Nanobody variants against an AlpA family phage regulatory protein

The target was an AlpA family phage regulatory protein from Acidobacteriota, possibly a single domain of it: MDMDEITGKTSIKSVQQTADVKVRAKLRLGEVERLIKKYRIIVPCLSRQTLQSMCEDGTFETAGSRPTRLGWLVYEDSFWKWARGMEINL

The starting nanobody, numbered sequentially rather than by an antibody scheme: ELQLVESGGGLVQAGGSLTVSCAASGDISEAFLMGWSRQAPGKERELVAEIFGLGSTSYADTVKGRFTISRDNAKNTLYLQMNSLKPEDTAMYYCAADFLRGGSRVTTHWGQGTQVTVSG

Predicted structure:
Amino acid sequence: MDMDEITGKTSIKSVQQTADVKVRAKLRLGEVERLIKKYRIIVPCLSRQTLQSMCEDGTFETAGSRPTRLGWLVYEDSFWKWARGMEINL
Amino acid sequence: ELQLVESGGGLVQAGGSLTVSCAASGDISEAFLMGWSRQAPGKERELVAEIFGLGSTSYADTVKGRFTISRDNAKNTLYLQMNSLKPEDTAMYYCAADFLRGGSRVTTHWGQGTQVTVSG
Repeated sequence: MDMDEITGKTSIKSVQQTADVKVRAKLRLGEVERLIKKYRIIVPCLSRQTLQSMCEDGTFETAGSRPTRLGWLVYEDSFWKWARGMEINL
Repeated sequence: ELQLVESGGGLVQAGGSLTVSCAASGDISEAFLMGWSRQAPGKERELVAEIFGLGSTSYADTVKGRFTISRDNAKNTLYLQMNSLKPEDTAMYYCAADFLRGGSRVTTHWGQGTQVTVSG
């Protein structure tokens, strides 16, 4: 058993043992734009102003109710729930 | 053509542990969502765990704290570590991968399943 395997298992278990942890990656709006463009979710891609409005009105679930020093932080799972709902609107 | 093959199922005593694996024949790095679902006899298939492309995870309430989903993109393999198994975890376990195709259409690939049986 090498150290990478031990470390990987330990890290996974630590995340799982922290009281019903739901691992939720966060996306800056630049990454949201990149994903919308990459997967052609809406063409042309929504403006930065529109994406900010979607954070403000709760269309995207975000870390916190205000932008951070890094800007808005959109939860990855929320982004994909929205993206799946857009398949009819393209 | 992507194919998903589950393995690692079997018979295990209540309270025991088991890891099921899902090997993909193709590149899973573009799957925005992978997950495990299960179906017990006479019941509807239910989502057990899912993992998104950047590592966000979600679990059914019935398995939280006991099951851990993970994936290894280098091996094109998805895992479900199941601990503290209960007889009600007995089911056929299916792997799935979701892709977006042109026009935002979701395409889901399913495996054929692996049986997990927990005896009490």

Every structure here, and every gain, loss or lack of effect, was computed rather than measured.

The first step combined G53L and S56T in CDR2 and was predicted to boost binding greatly. The starting nanobody could not be placed reliably on the target. Now L53 lay against the target's aromatic Y39 and W80, while T56 nestled among target V23, R24, E76 and D77, hydrogen bonding to E76 and the A25 backbone. Both new residues also bonded to E76 through their backbones. Neither mutation could be credited alone, and the pair became the reference.

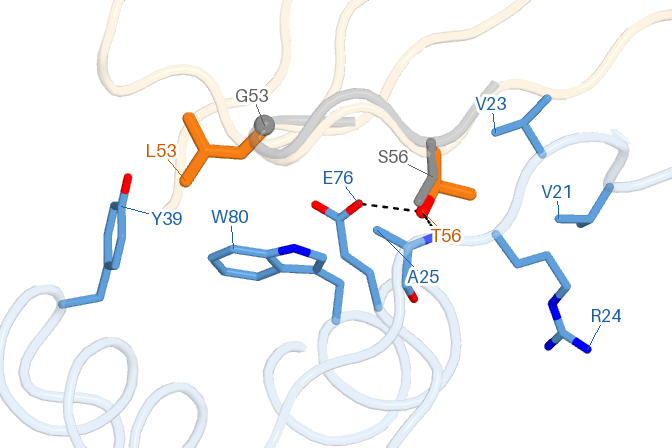
G53L and S56T near target A25, Y39, E76 and W80, with old side chains gray, new ones orange and target residues blue. Dashes in these pictures mark polar contacts in a single prediction; only those that persist from model to model count as bonds in the text.

T57P, in CDR2, gave a far poorer predicted binder. T57 had made backbone hydrogen bonds with target K22 and V23, whereas proline only grazed V21 and V23, probably because it lacks the amide hydrogen for such pairing. The nanobody shifted, loosening L53 from target Y39 and T56 from target E76.

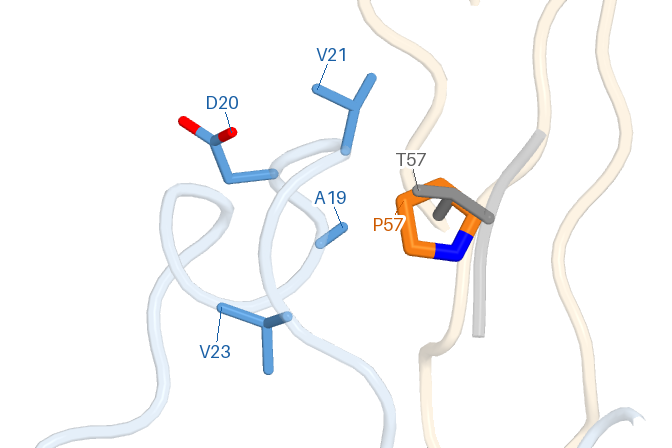
T57P beside target V21 and V23.

S58R, one position along, left predicted binding about unchanged. Serine had rested against target V21, while arginine, in a shifted pose, merely brushed target D77 and formed no salt bridge. The reference kept serine.

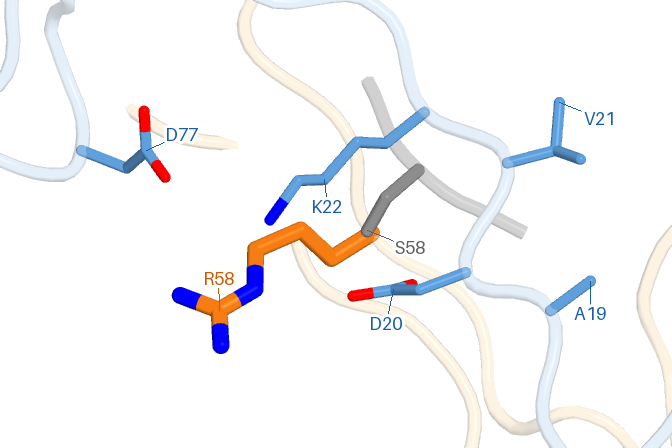
S58R with target D20, V21 and D77.

Pairing S29D in CDR1 with L54K in CDR2 was computed to be unfavorable. Position 29 stayed at the fringe, near target Y39. K54 kept leucine's contacts with target L27 and E76 and added L35, perhaps an awkwardly greasy setting for a charge. Elsewhere, binder L47 reached target V15, but binder E30 lost its hydrogen bond to target Y39, and binder T56 and R105 lost their packing against target E76 and E87, respectively.

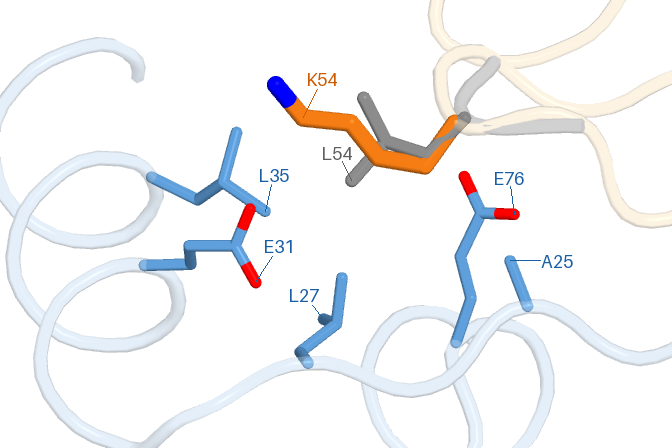
L54K among target L27, L35 and E76.

The CDR2 mutations L54E and T57H were together predicted to diminish binding sharply. No dependable placement remained. A carboxylate where leucine had met target L27 and the acidic E76 might have been repelled, though histidine could also have disturbed the backbone pairing at position 57.

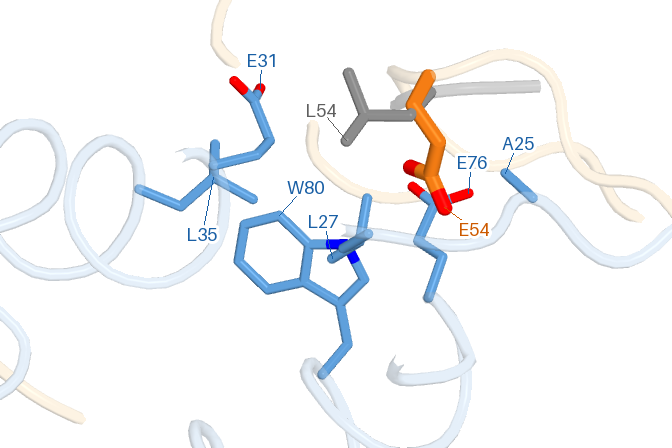
L54E overlaid on the earlier pose, near target L27, E31 and E76.

In CDR3, D98P was computed to be strongly unfavorable. The aspartate had only skimmed target I12, so its contacts did not explain why the variant had no well-defined complex. Proline may have distorted the base of the loop.

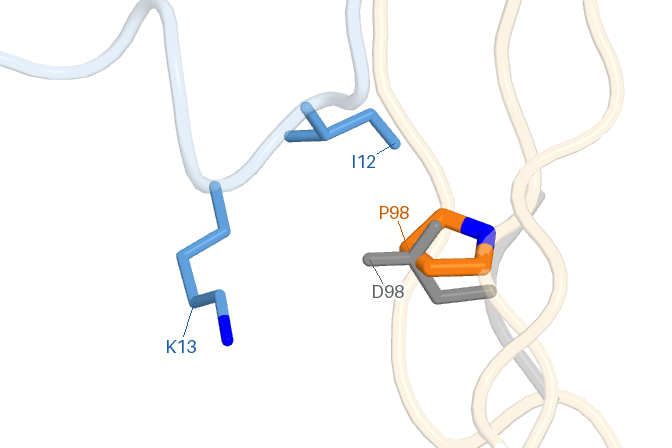
D98P overlaid on the earlier pose, near target I12 and K13.

Next came F32G in CDR1 with S104T in CDR3, a much poorer predicted binder that could not be positioned with confidence. F32 had leaned on target W80 and R84, while S104 had scarcely reached target E87. Losing the ring seemed the likelier cause, but the mutations were not separated.

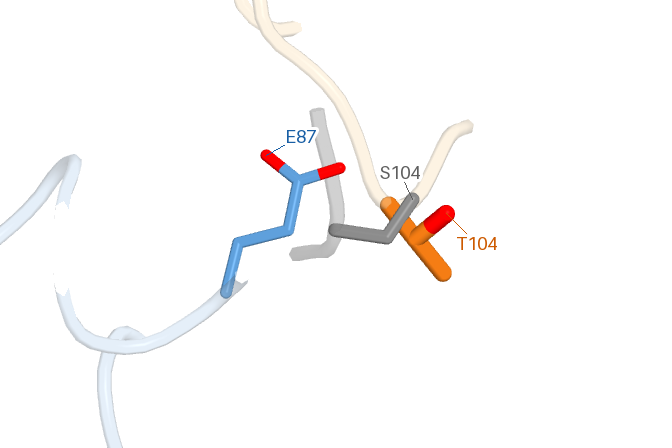
S104T overlaid on the earlier pose, beside target E87.

T56N, in CDR2, was predicted to diminish binding severely. Threonine had combined close packing with hydrogen bonds to target A25 and E76, and asparagine yielded no convincing complex. Although also polar, its longer, flat amide presumably could not stand in for a compact hydroxyl and methyl.

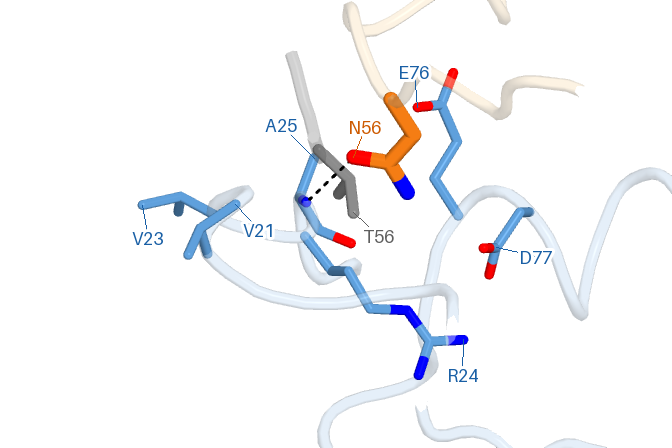
T56N with target R24, A25, E76 and D77.

Shortening a CDR1 side chain with E30D was computed to be favorable. Aspartate preserved glutamate's salt bridge to target K38 and hydrogen bond to target Y39, and as the pose shifted it also packed against that tyrosine. The shorter acid may have drawn the loop closer. This variant became the reference.

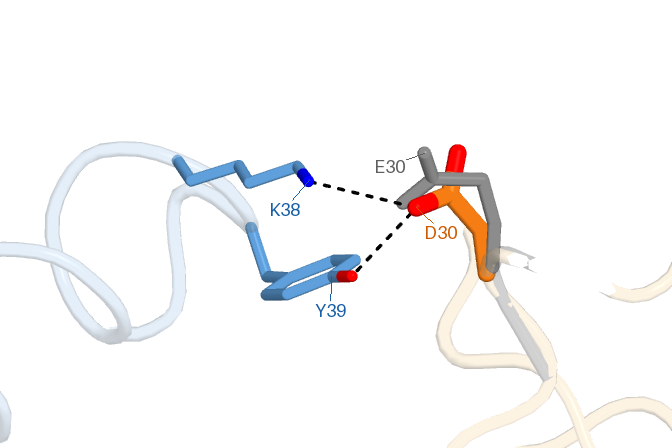
E30D beside target K38 and Y39.

Against that reference, L54V in CDR2 made a poorer predicted binder. Leucine's contacts had by now narrowed to packing and a backbone hydrogen bond with target E76. Valine kept both and, in a shifted pose, added target A25 and L27, so the contacts did not account for the decline.

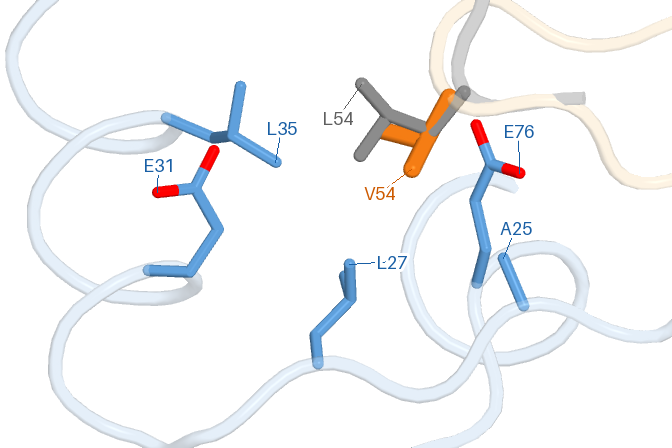
L54V among target A25, L27 and E76.

At the same position, L54N was computed to be roughly neutral. The nanobody adopted a different pose, in which asparagine gave up target E76 and only approached target R40. This therefore said little about asparagine in the original site, and leucine stayed.

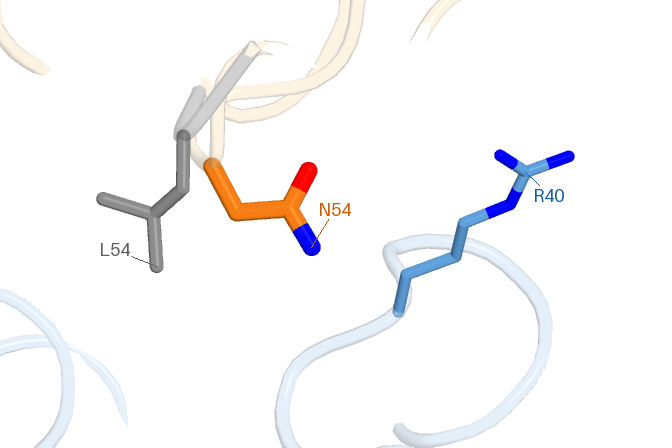
L54N near target R40.

F32I in CDR1 and T57I in CDR2 were jointly predicted to boost binding. I32 lay against target W80 and R84 as phenylalanine had, and I57 retained the backbone bond to target V23. The pose shifted, but these unchanged contacts offered no explanation, nor any way to apportion the gain. Both mutations were carried into the reference.

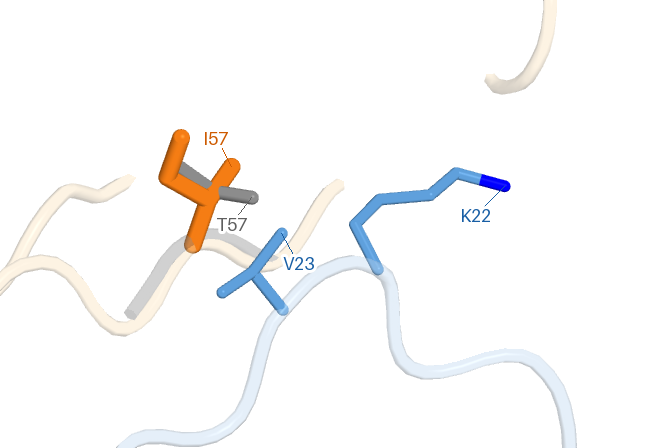
T57I alongside target K22 and V23.

The step combining G55S and Y59R, both in CDR2, was computed to be unfavorable. R59 kept tyrosine's packing against target K22 and gained a salt bridge and a backbone bond with target D20. S55, however, lost glycine's backbone bond to target E76. The turn may have needed glycine's flexibility more than the interface needed another charge pair.

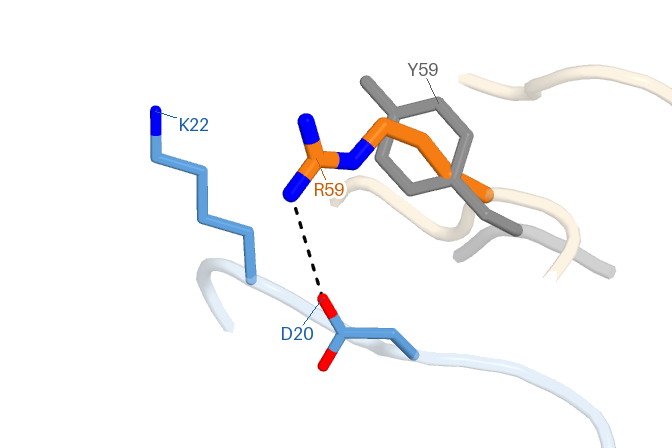
Y59R with target D20 and K22.

T56M in CDR2 with D98F in CDR3 produced a far poorer predicted binder, with no credible placement. Methionine removed the hydroxyl from the site beside target A25 and E76. Phenylalanine removed the charge of D98, which in this reference formed a salt bridge with target R84. Either loss might have sufficed.

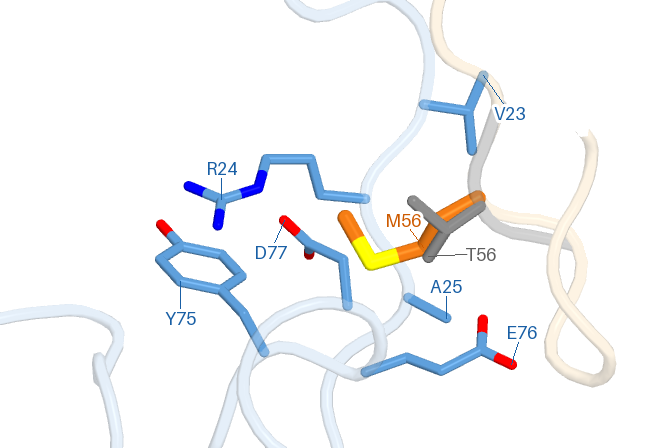
T56M overlaid on the earlier pose, among target R24, A25, E76 and D77.

F52G in CDR2 and G103N in CDR3 were together predicted to diminish binding greatly, and the nanobody's position became uncertain. F52 had covered target E76, D77 and W80, and G103 had paired its backbone with that of target R40. Removing the ring probably left a gap, while asparagine may have strained CDR3.

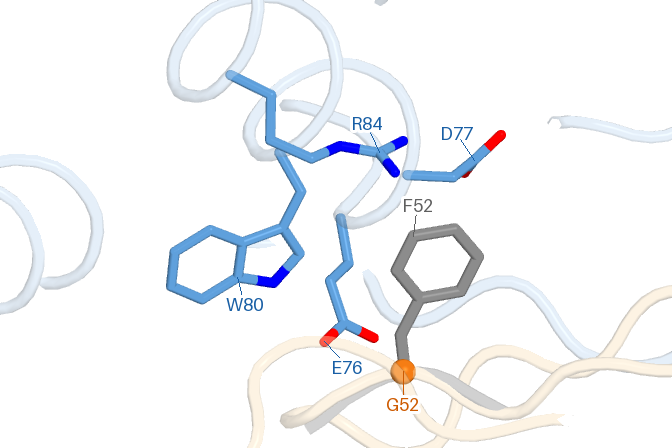
F52G overlaid on the earlier pose, facing target E76, D77 and W80.

M34Y, in CDR1, gave a poorer predicted binder. Neither residue touched the target consistently, yet the pose moved and binder D30 lost its hydrogen bond and packing with target Y39. Position 34 usually points into the nanobody core, so the bulkier ring may have displaced the loop from within.

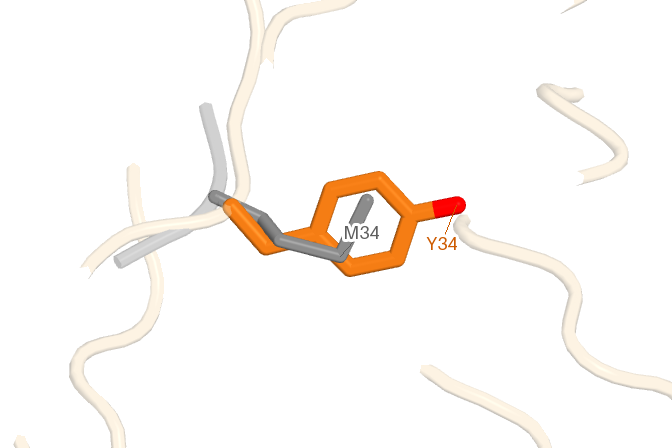
M34Y, with no target residue near enough to draw.

F52R, in CDR2, was computed to be highly unfavorable. Phenylalanine's contacts with target E76, D77 and W80 gave way to no reliable complex at all. Despite the neighboring acids, the site appeared to prefer a hydrophobic ring to a positive charge.

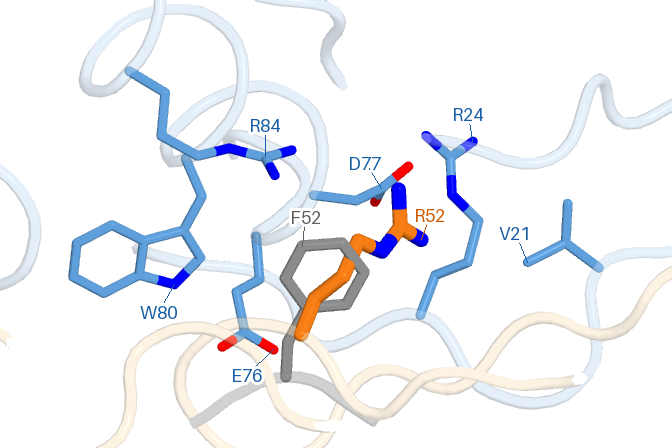
F52R overlaid on the earlier pose, near target E76, D77, W80 and R84.

The best variant carried E30D, F32I, G53L, S56T and T57I, and was a far better predicted binder than the start, with an interface modelled at moderate confidence: ELQLVESGGGLVQAGGSLTVSCAASGDISDAILMGWSRQAPGKERELVAEIFLLGTISYADTVKGRFTISRDNAKNTLYLQMNSLKPEDTAMYYCAADFLRGGSRVTTHWGQGTQVTVSG

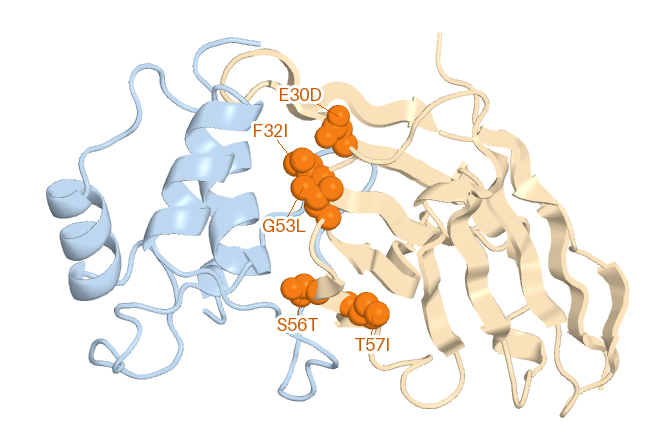
The whole final complex, with the target pale blue, the nanobody pale orange and side chains that differ from the start as orange spheres.

The predictions favored a binder whose CDR2 wrapped around target E76, with backbone hydrogen bonds from positions 53 to 56, glycine at 55 and threonine at 56. Beside this polar center, they favored hydrophobic cover for target W80, supplied by binder I32, F52, L53 and L100. Position 32 did not have to be aromatic, and nothing tried at 54 bettered leucine.

Around the edges, the models favored short acids facing basic residues, with binder D30 at target K38 and binder D98 at target R84. Backbone pairing joined binder I57 to target V23 and binder G103 to target R40.

The predictions argued against proline at 57 or 98, arginine at 52, valine at 54, asparagine at 56 and tyrosine at 34. Less certainly, because the mutations came in pairs, they also disfavored a charge at 54 or glycine at 32 or 52. Added contacts alone were a poor guide, and the best predicted binder kept the bonds to target E76 and the cover over target W80 intact.